The surface this binder covers combines a strand with an exposed backbone edge, a neighbouring helix bearing proline, tryptophan and leucine, and the polar loops around them. It belongs to an IDEAL domain-containing protein from Bacillaceae, and the design is a 74-residue minibinder.

Target sequence: MKYEISFKENDKGLEVNVPSCISPVAILLMGDIQSNGEPWINLIHKVLKGESSYEECTGNNCTLEIKKDITKIIDNYSEDEEECIIETIELKKIIELWVRKINNI

Starting binder sequence: NLKKHVRIDILQDKAVAEAKAAKIVAKYRARHGDKAIIEVTEPYEEGGYWYVEYAATDENGNLLPASPVQEALQ

Every structure and binding effect described here is predicted by computation rather than measured.

In the starting model, the binder's first strand pairs with the target backbone at Thr58. Its fourth strand lies against target Asn36 and Pro39, and its second helix covers target Tyr54. All substitutions are in the binder. Each variant is built on, and compared with, the best design so far, called the template.

The first variant combines Y49K and L73E. Binder Tyr49, on the fourth strand, rests on target Asn36 and Pro39 and hydrogen-bonds to Trp40 and the Asn36 backbone, while binder Leu73, on the second helix, touches target Tyr54. The variant comes out behind in the prediction, with no reliable placement on the target. Charged side chains probably suit these ring-lined sites poorly.

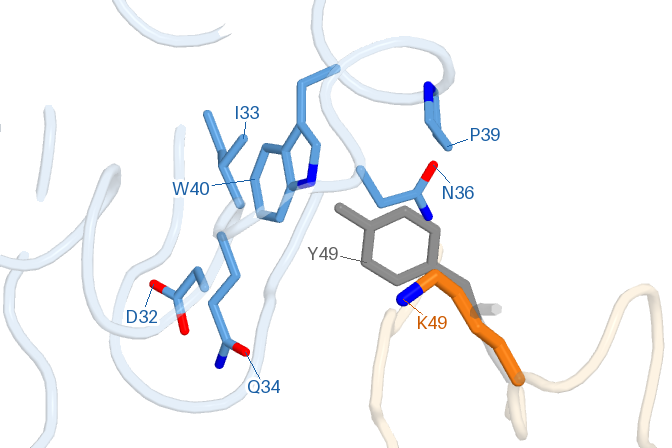
Y49K is shown near target Asn36, Pro39 and Trp40, with the old side chain gray, the new one orange and target residues blue. The close-ups each come from a single predicted structure, whose polar contacts are dashed; a bond that most other predictions lack is treated as absent in the text.

L11P and Q12N alter the end of the first strand. There, binder Leu11 lies on target Gly59, and binder Gln12 hydrogen-bonds to target Asn60 and the backbone of Gly31 and Asp32. In the prediction this pair comes out behind. Its bound position is uncertain, though proline, which lacks a backbone NH, may distort the strand.

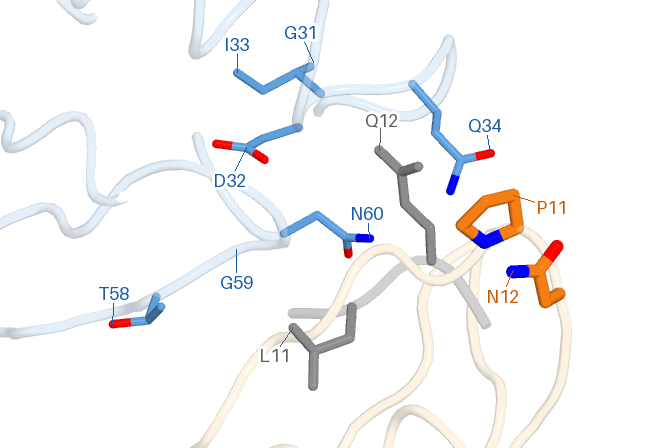
L11P and Q12N are overlaid on the template's pose near target Gly31, Asp32, Gly59 and Asn60.

I8K replaces a first-strand isoleucine that touches target Leu43, and K20Y replaces a first-helix lysine that only grazes target Thr58. The result comes out behind the template, and no dependable complex is predicted. One plausible cost is placing a charge against the hydrophobic leucine.

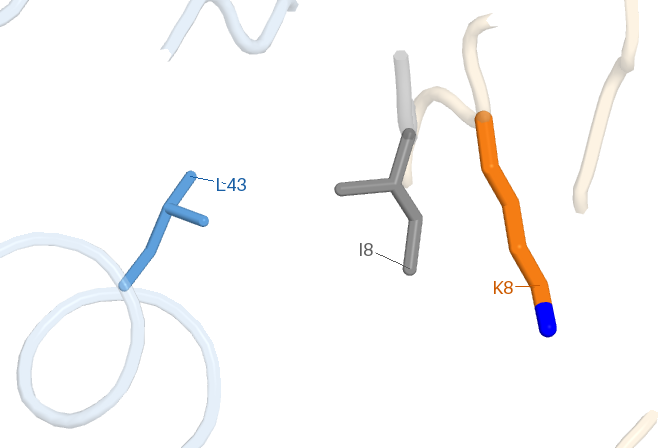
I8K is shown beside target Leu43.

I10W comes paired with L11D. Binder Ile10 nestles against target Pro39 and Trp40 and pairs its backbone with target Thr58, next to where binder Leu11 meets target Gly59. This variant comes out behind in the prediction, without a settled pose. Tryptophan may be too bulky here, or aspartate too costly to shield from water.

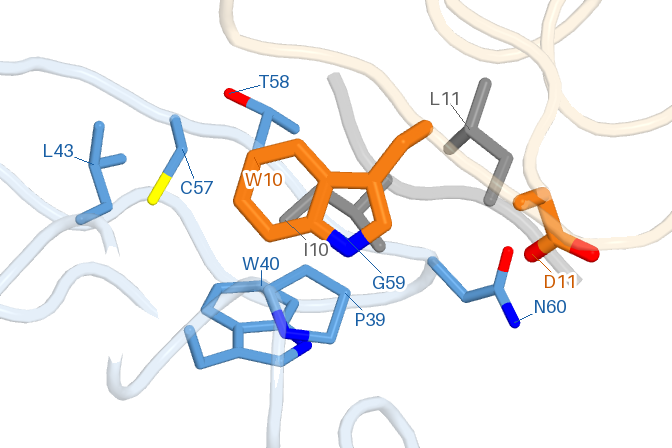
I10W and L11D appear with target Pro39, Trp40, Thr58 and Gly59.

Y49V and L73A shorten the binder side chains that cover target Pro39 and Tyr54, respectively. They come out behind, and the prediction cannot place the binder with confidence. Since small nonpolar replacements fail here as charged ones do, the reach and shape of at least one original residue probably matter.

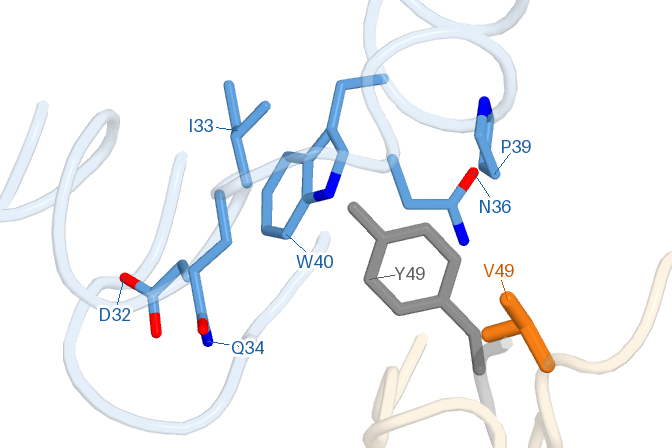
Y49V is shown with target Asn36, Pro39 and Trp40.

K20H changes the lysine that brushes target Thr58, and V69A trims a second-helix valine lying on target Tyr54. This variant comes out far ahead in the prediction and becomes the template. Binder His20 settles against target Thr58, binder Ala69 meets target Glu65, and binder Gln70 gains a hydrogen bond to target Glu56. The smaller alanine may let the helix seat better, although either substitution could be responsible.

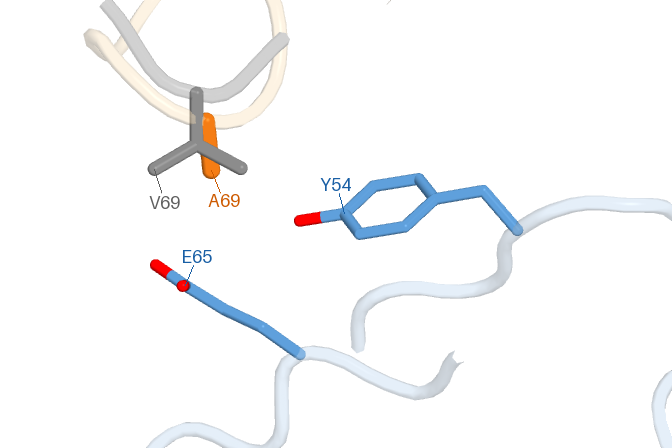
V69A is shown with target Tyr54 and Glu65.

Q12Y and Y49T follow. In the new template, binder Gln12 touches target Gln34 and Asn60 and bonds to the Asp32 backbone. Binder Tyr49 bonds to the target backbone at Ile33 and Asn36 while leaning on Pro39 and Trp40. The prediction has this variant coming out far behind, with no trustworthy pose. Threonine keeps a hydroxyl but is probably too short to deliver it to the same place.

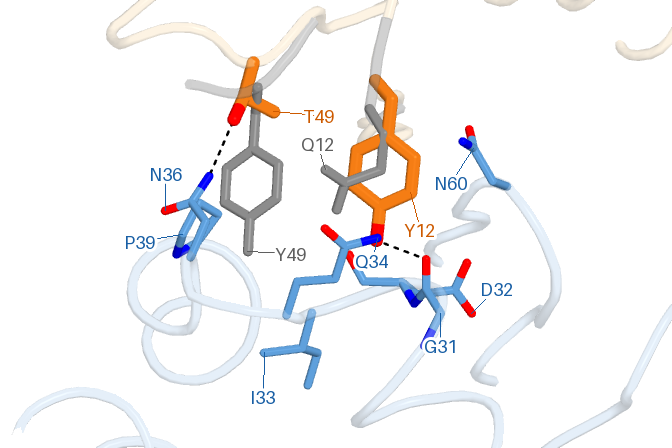
Q12Y and Y49T appear among target Asp32, Gln34, Asn36, Pro39 and Asn60.

Q12H and Y49W exchange the same glutamine, by target Asp32, and the same tyrosine, by target Asn36. Together they come out far behind in the prediction. Binder His12 keeps the glutamine's contacts, and binder Trp49 still covers the target helix but makes neither of the tyrosine's bonds to the backbone. Binder Gln70 also loses its bond to target Glu56. Aromatic packing apparently cannot make up for the missing hydrogen bonds.

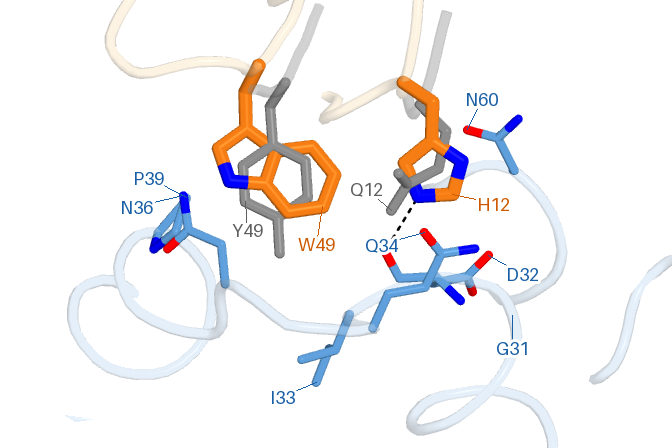
Q12H and Y49W are drawn with target Asp32, Ile33, Asn36, Pro39 and Asn60.

I10V removes one carbon from the side chain tucked against target Pro39, Trp40 and Cys57, while L73M changes the leucine on target Tyr54. The variant comes out far behind, and its predicted placement is unreliable. Both changes are conservative, which suggests that at least one site needs a close fit.

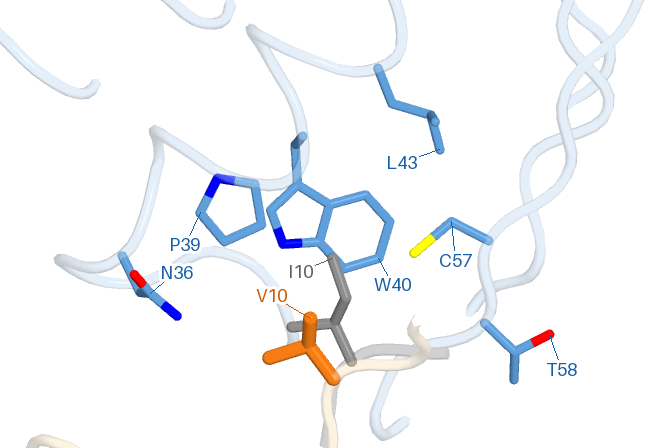
I10V is shown with target Pro39, Trp40, Leu43 and Cys57.

D9V replaces a first-strand aspartate bonded to the backbone of target Thr58, and Y49F removes the hydroxyl directed at target Ile33 and Asn36. In the prediction they come out far behind, leaving no clear bound arrangement. Both side chains lose their ability to hydrogen-bond, and either loss could account for this.

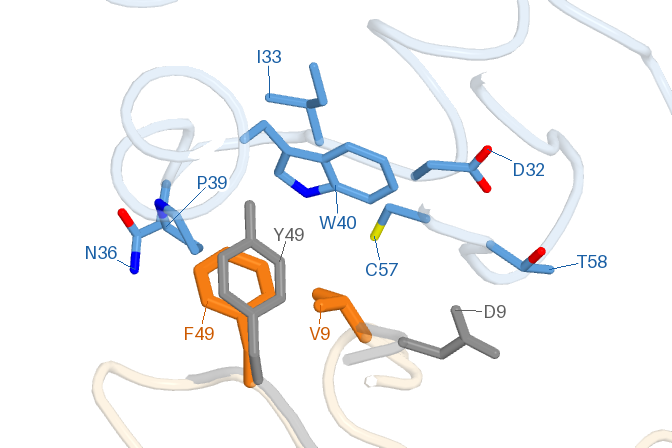
D9V and Y49F are overlaid on the template's pose near target Ile33, Asn36 and Thr58.

I8N changes a residue that in this template only skims target Glu56 and Cys57, and Q12K changes the glutamine by target Asp32, Gln34 and Asn60. The pair comes out far behind in the prediction, with no credible pose to inspect. Asparagine favors strands less than isoleucine does and may loosen the binder's pairing edge.

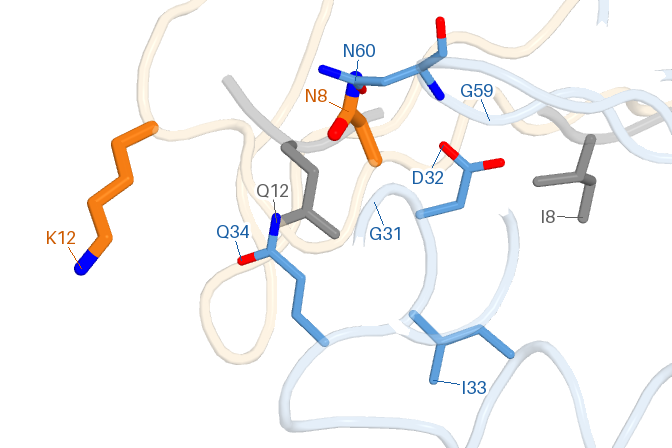
I8N and Q12K are overlaid on the template's pose, with target Asp32, Gln34 and Asn60 drawn.

I10S and Q70H act on the isoleucine facing target Pro39 and Trp40 and the glutamine bonded to target Glu56. This design comes out far behind, and the prediction leaves its position unresolved. Serine would probably leave the hydrophobic site underfilled, although the histidine may contribute too.

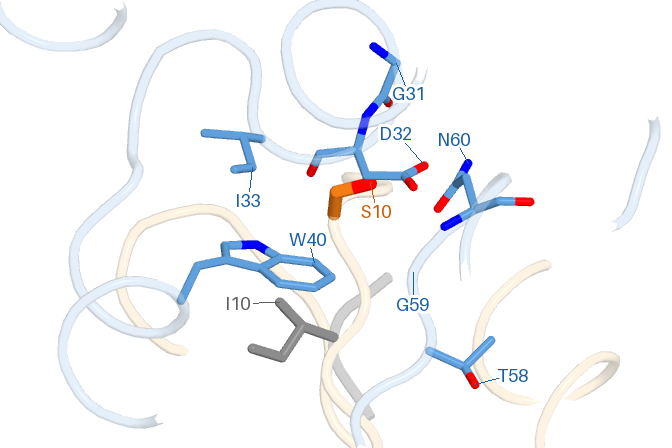
I10S is overlaid on the template's pose near target Trp40, Thr58 and Gly59.

D9N neutralizes the aspartate at target Thr58, and Y49F again alters the tyrosine bonded to target Ile33 and Asn36. The variant comes out far behind in the prediction and lacks a convincing pose. Asparagine can still hydrogen-bond, so suspicion falls on the missing hydroxyl, but a need for the aspartate's charge would fit equally well.

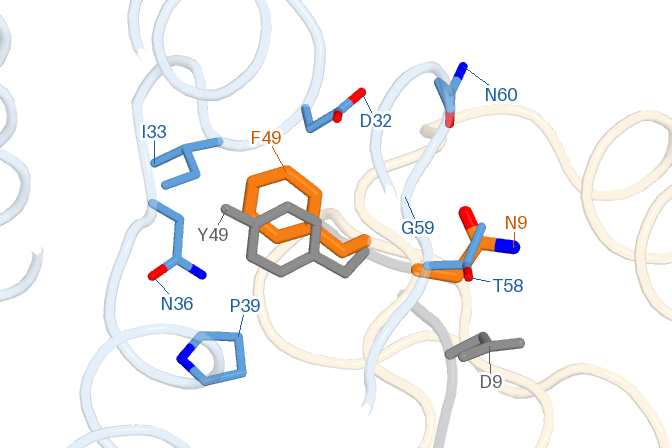
D9N and Y49F are overlaid on the template's pose beside target Asn36, Pro39 and Thr58.

D9L and Q12T replace the side chains bonded to the target backbone at Thr58 and Asp32, respectively. They come out far behind in the prediction. Both bonds disappear, though binder Leu9 still touches target Thr58 and binder Thr12 bonds to target Asn60. The binder shifts, its Arg7 forming a salt bridge with target Glu56 as its Gln70 loses the bond there and its His20 leaves target Thr58. The two lost bonds to the backbone may help hold the strand in position.

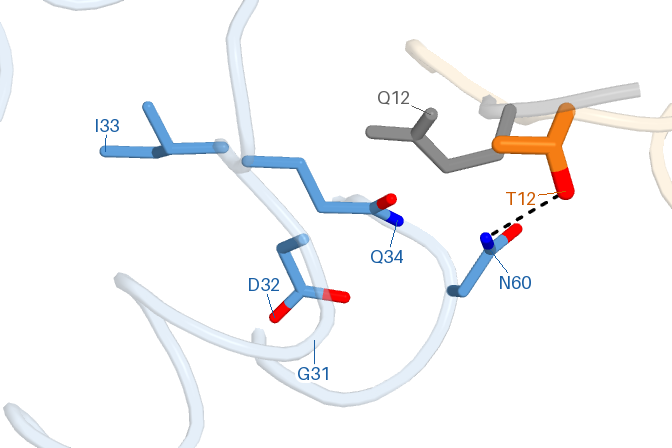
Q12T is shown with target Asp32, Gln34 and Asn60.

H5R, in the loop before the first strand, and I24S, in the first helix, change residues with no persistent target contact. The variant comes out ahead in the prediction, and both substitutions enter the template. Binder Arg5 forms a salt bridge with target Glu55, despite the like charge of target Lys46 nearby, while binder Ser24 stays out of contact. Binder Ile8 now touches target Leu43 and pairs with the backbone of target Glu56, although a few contacts lapse, including binder Gln70's bond to that glutamate. The salt bridge plausibly secures this end of the strand and extends the pairing.

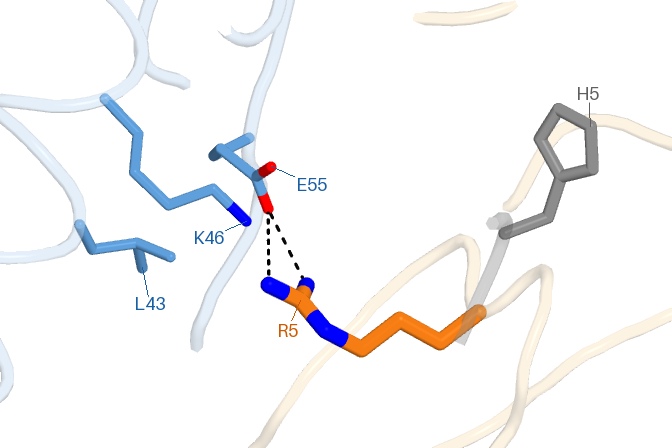
H5R is shown with target Leu43, Lys46 and Glu55.

V6N changes a first-strand valine that just reaches target Glu56. Alongside it, Q12F replaces the glutamine now bonded to the target backbone at Gly31 and Asp32. In the prediction this pair comes out ahead, and it is carried forward. Binder Phe12 lies against target Asp32 and Gln34 and keeps the backbone bond to Asn60, while binder Asn6 remains marginal. Binder Ile8 gains a backbone bond to target Thr58 as binder Asp9 loses its own bond there. Ring packing and adjusted strand pairing may outweigh the lost polar contacts, though neither substitution is tested alone.

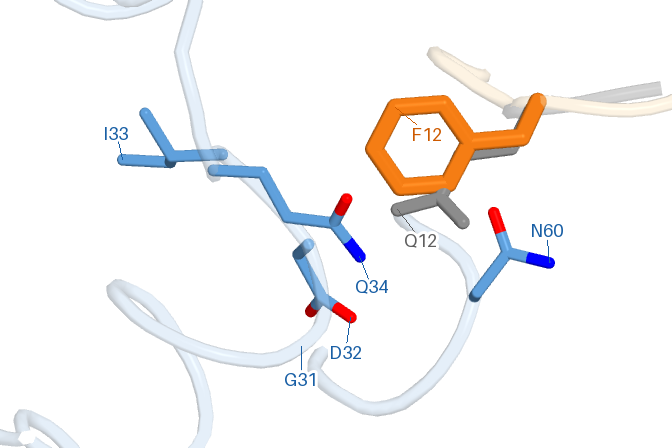
Q12F appears with target Gly31, Asp32, Gln34 and Asn60.

F12K replaces that ring on target Asp32 and Gln34, and G47N adds a side chain to a loop glycine whose backbone bonds to target Asn36. The variant comes out behind in the prediction. Binder Lys12 adds hydrogen bonds to target Asp32 and Gln34, and binder Asn47 adds one to target Glu38, but binder Ile8 loses its backbone bond to target Thr58. Exposed polar bonds compete with water and may be worth less than the strand pairing.

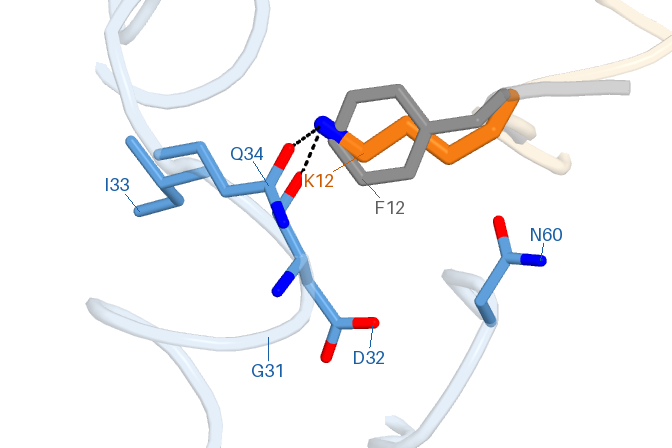
F12K is shown with target Asp32, Gln34 and Asn60.

D9N alters an aspartate now only in light contact with target Thr58, and Q70L replaces a glutamine that in this template touches target Tyr54 and bonds to Glu56. These come out far behind in the prediction. Binder Leu70 still meets target Tyr54, but the pose moves, and binder Ile8, Ser67 and Ala69 lose their contacts with target Leu43, Glu56 and Glu65, respectively. Losing the glutamine's hydrogen bond may unseat the second helix, though D9N could share the blame.

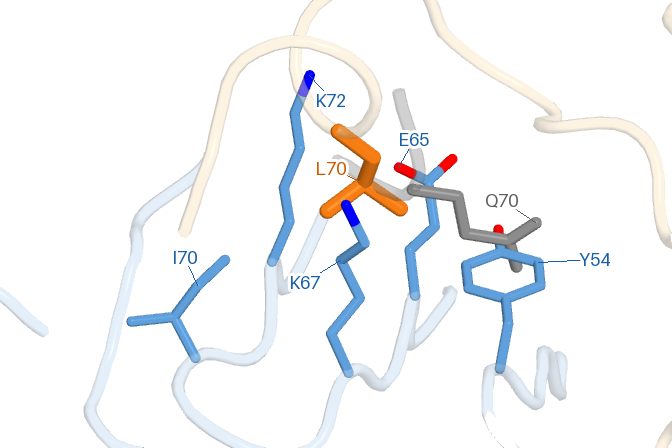
Q70L is shown near target Tyr54, Glu65 and Lys67, with the template laid onto the variant's pose.

D9T changes the same aspartate beside target Thr58, and G47Q changes the glycine bonded to target Asn36. The variant comes out far behind, and no firm pose is predicted. The modest contacts of these residues do not explain so large a drop.

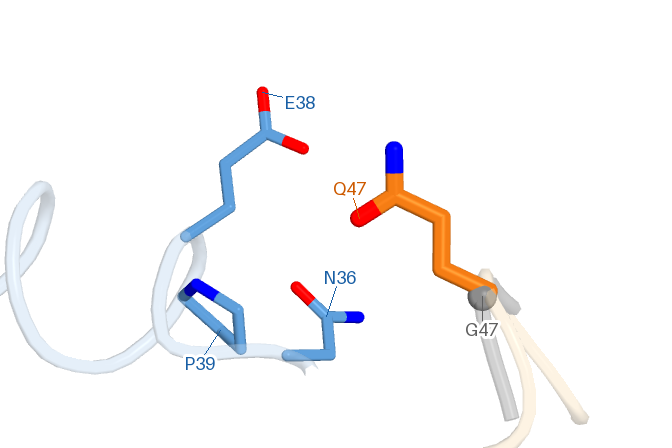
G47Q is overlaid on the template's pose near target Asn36, Glu38 and Pro39.

The best design carries H5R, V6N, Q12F, K20H, I24S and V69A. It comes out far ahead of the start in the prediction, with a confidently modelled interface.

Final binder sequence: NLKKRNRIDILFDKAVAEAHAAKSVAKYRARHGDKAIIEVTEPYEEGGYWYVEYAATDENGNLLPASPAQEALQ

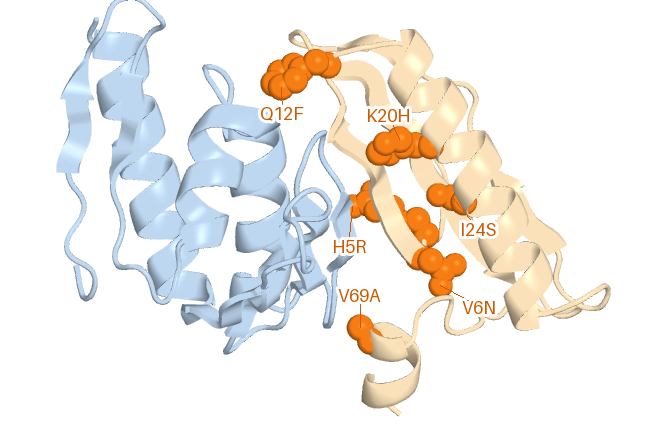
The whole final complex is shown with the target pale blue, the binder pale orange and the side chains that differ from the start as orange spheres.

Against this target, the predictions favor a binder strand that pairs with the target backbone at Glu56 and Thr58. That strand presents binder Ile8 to target Leu43, binder Ile10 to target Pro39 and Trp40, and binder Leu11 to target Gly59 and Asn60. At one end, an arginine at binder position 5 reaches target Glu55, and at the other a phenylalanine at position 12 covers target Asp32 and Gln34. Binder position 49 does best as tyrosine, with a ring for target Pro39 and a hydroxyl for the nearby backbone. On the binder's second helix, the favored set is a small residue at 69, a glutamine at 70 to bond with target Glu56, and a leucine at 73 against target Tyr54.

The predictions disfavor variants that put polar residues at binder position 8, resize position 10, place proline or aspartate at 11, or replace binder Asp9, Gly47, Tyr49, Gln70 or Leu73. Because substitutions come in pairs, each preference is an inference, best supported where different replacements repeatedly fall behind, as at binder Asp9, Ile10 and Tyr49. Extra surface hydrogen bonds appear to be a poor trade for backbone pairing and closely fitted hydrophobic side chains.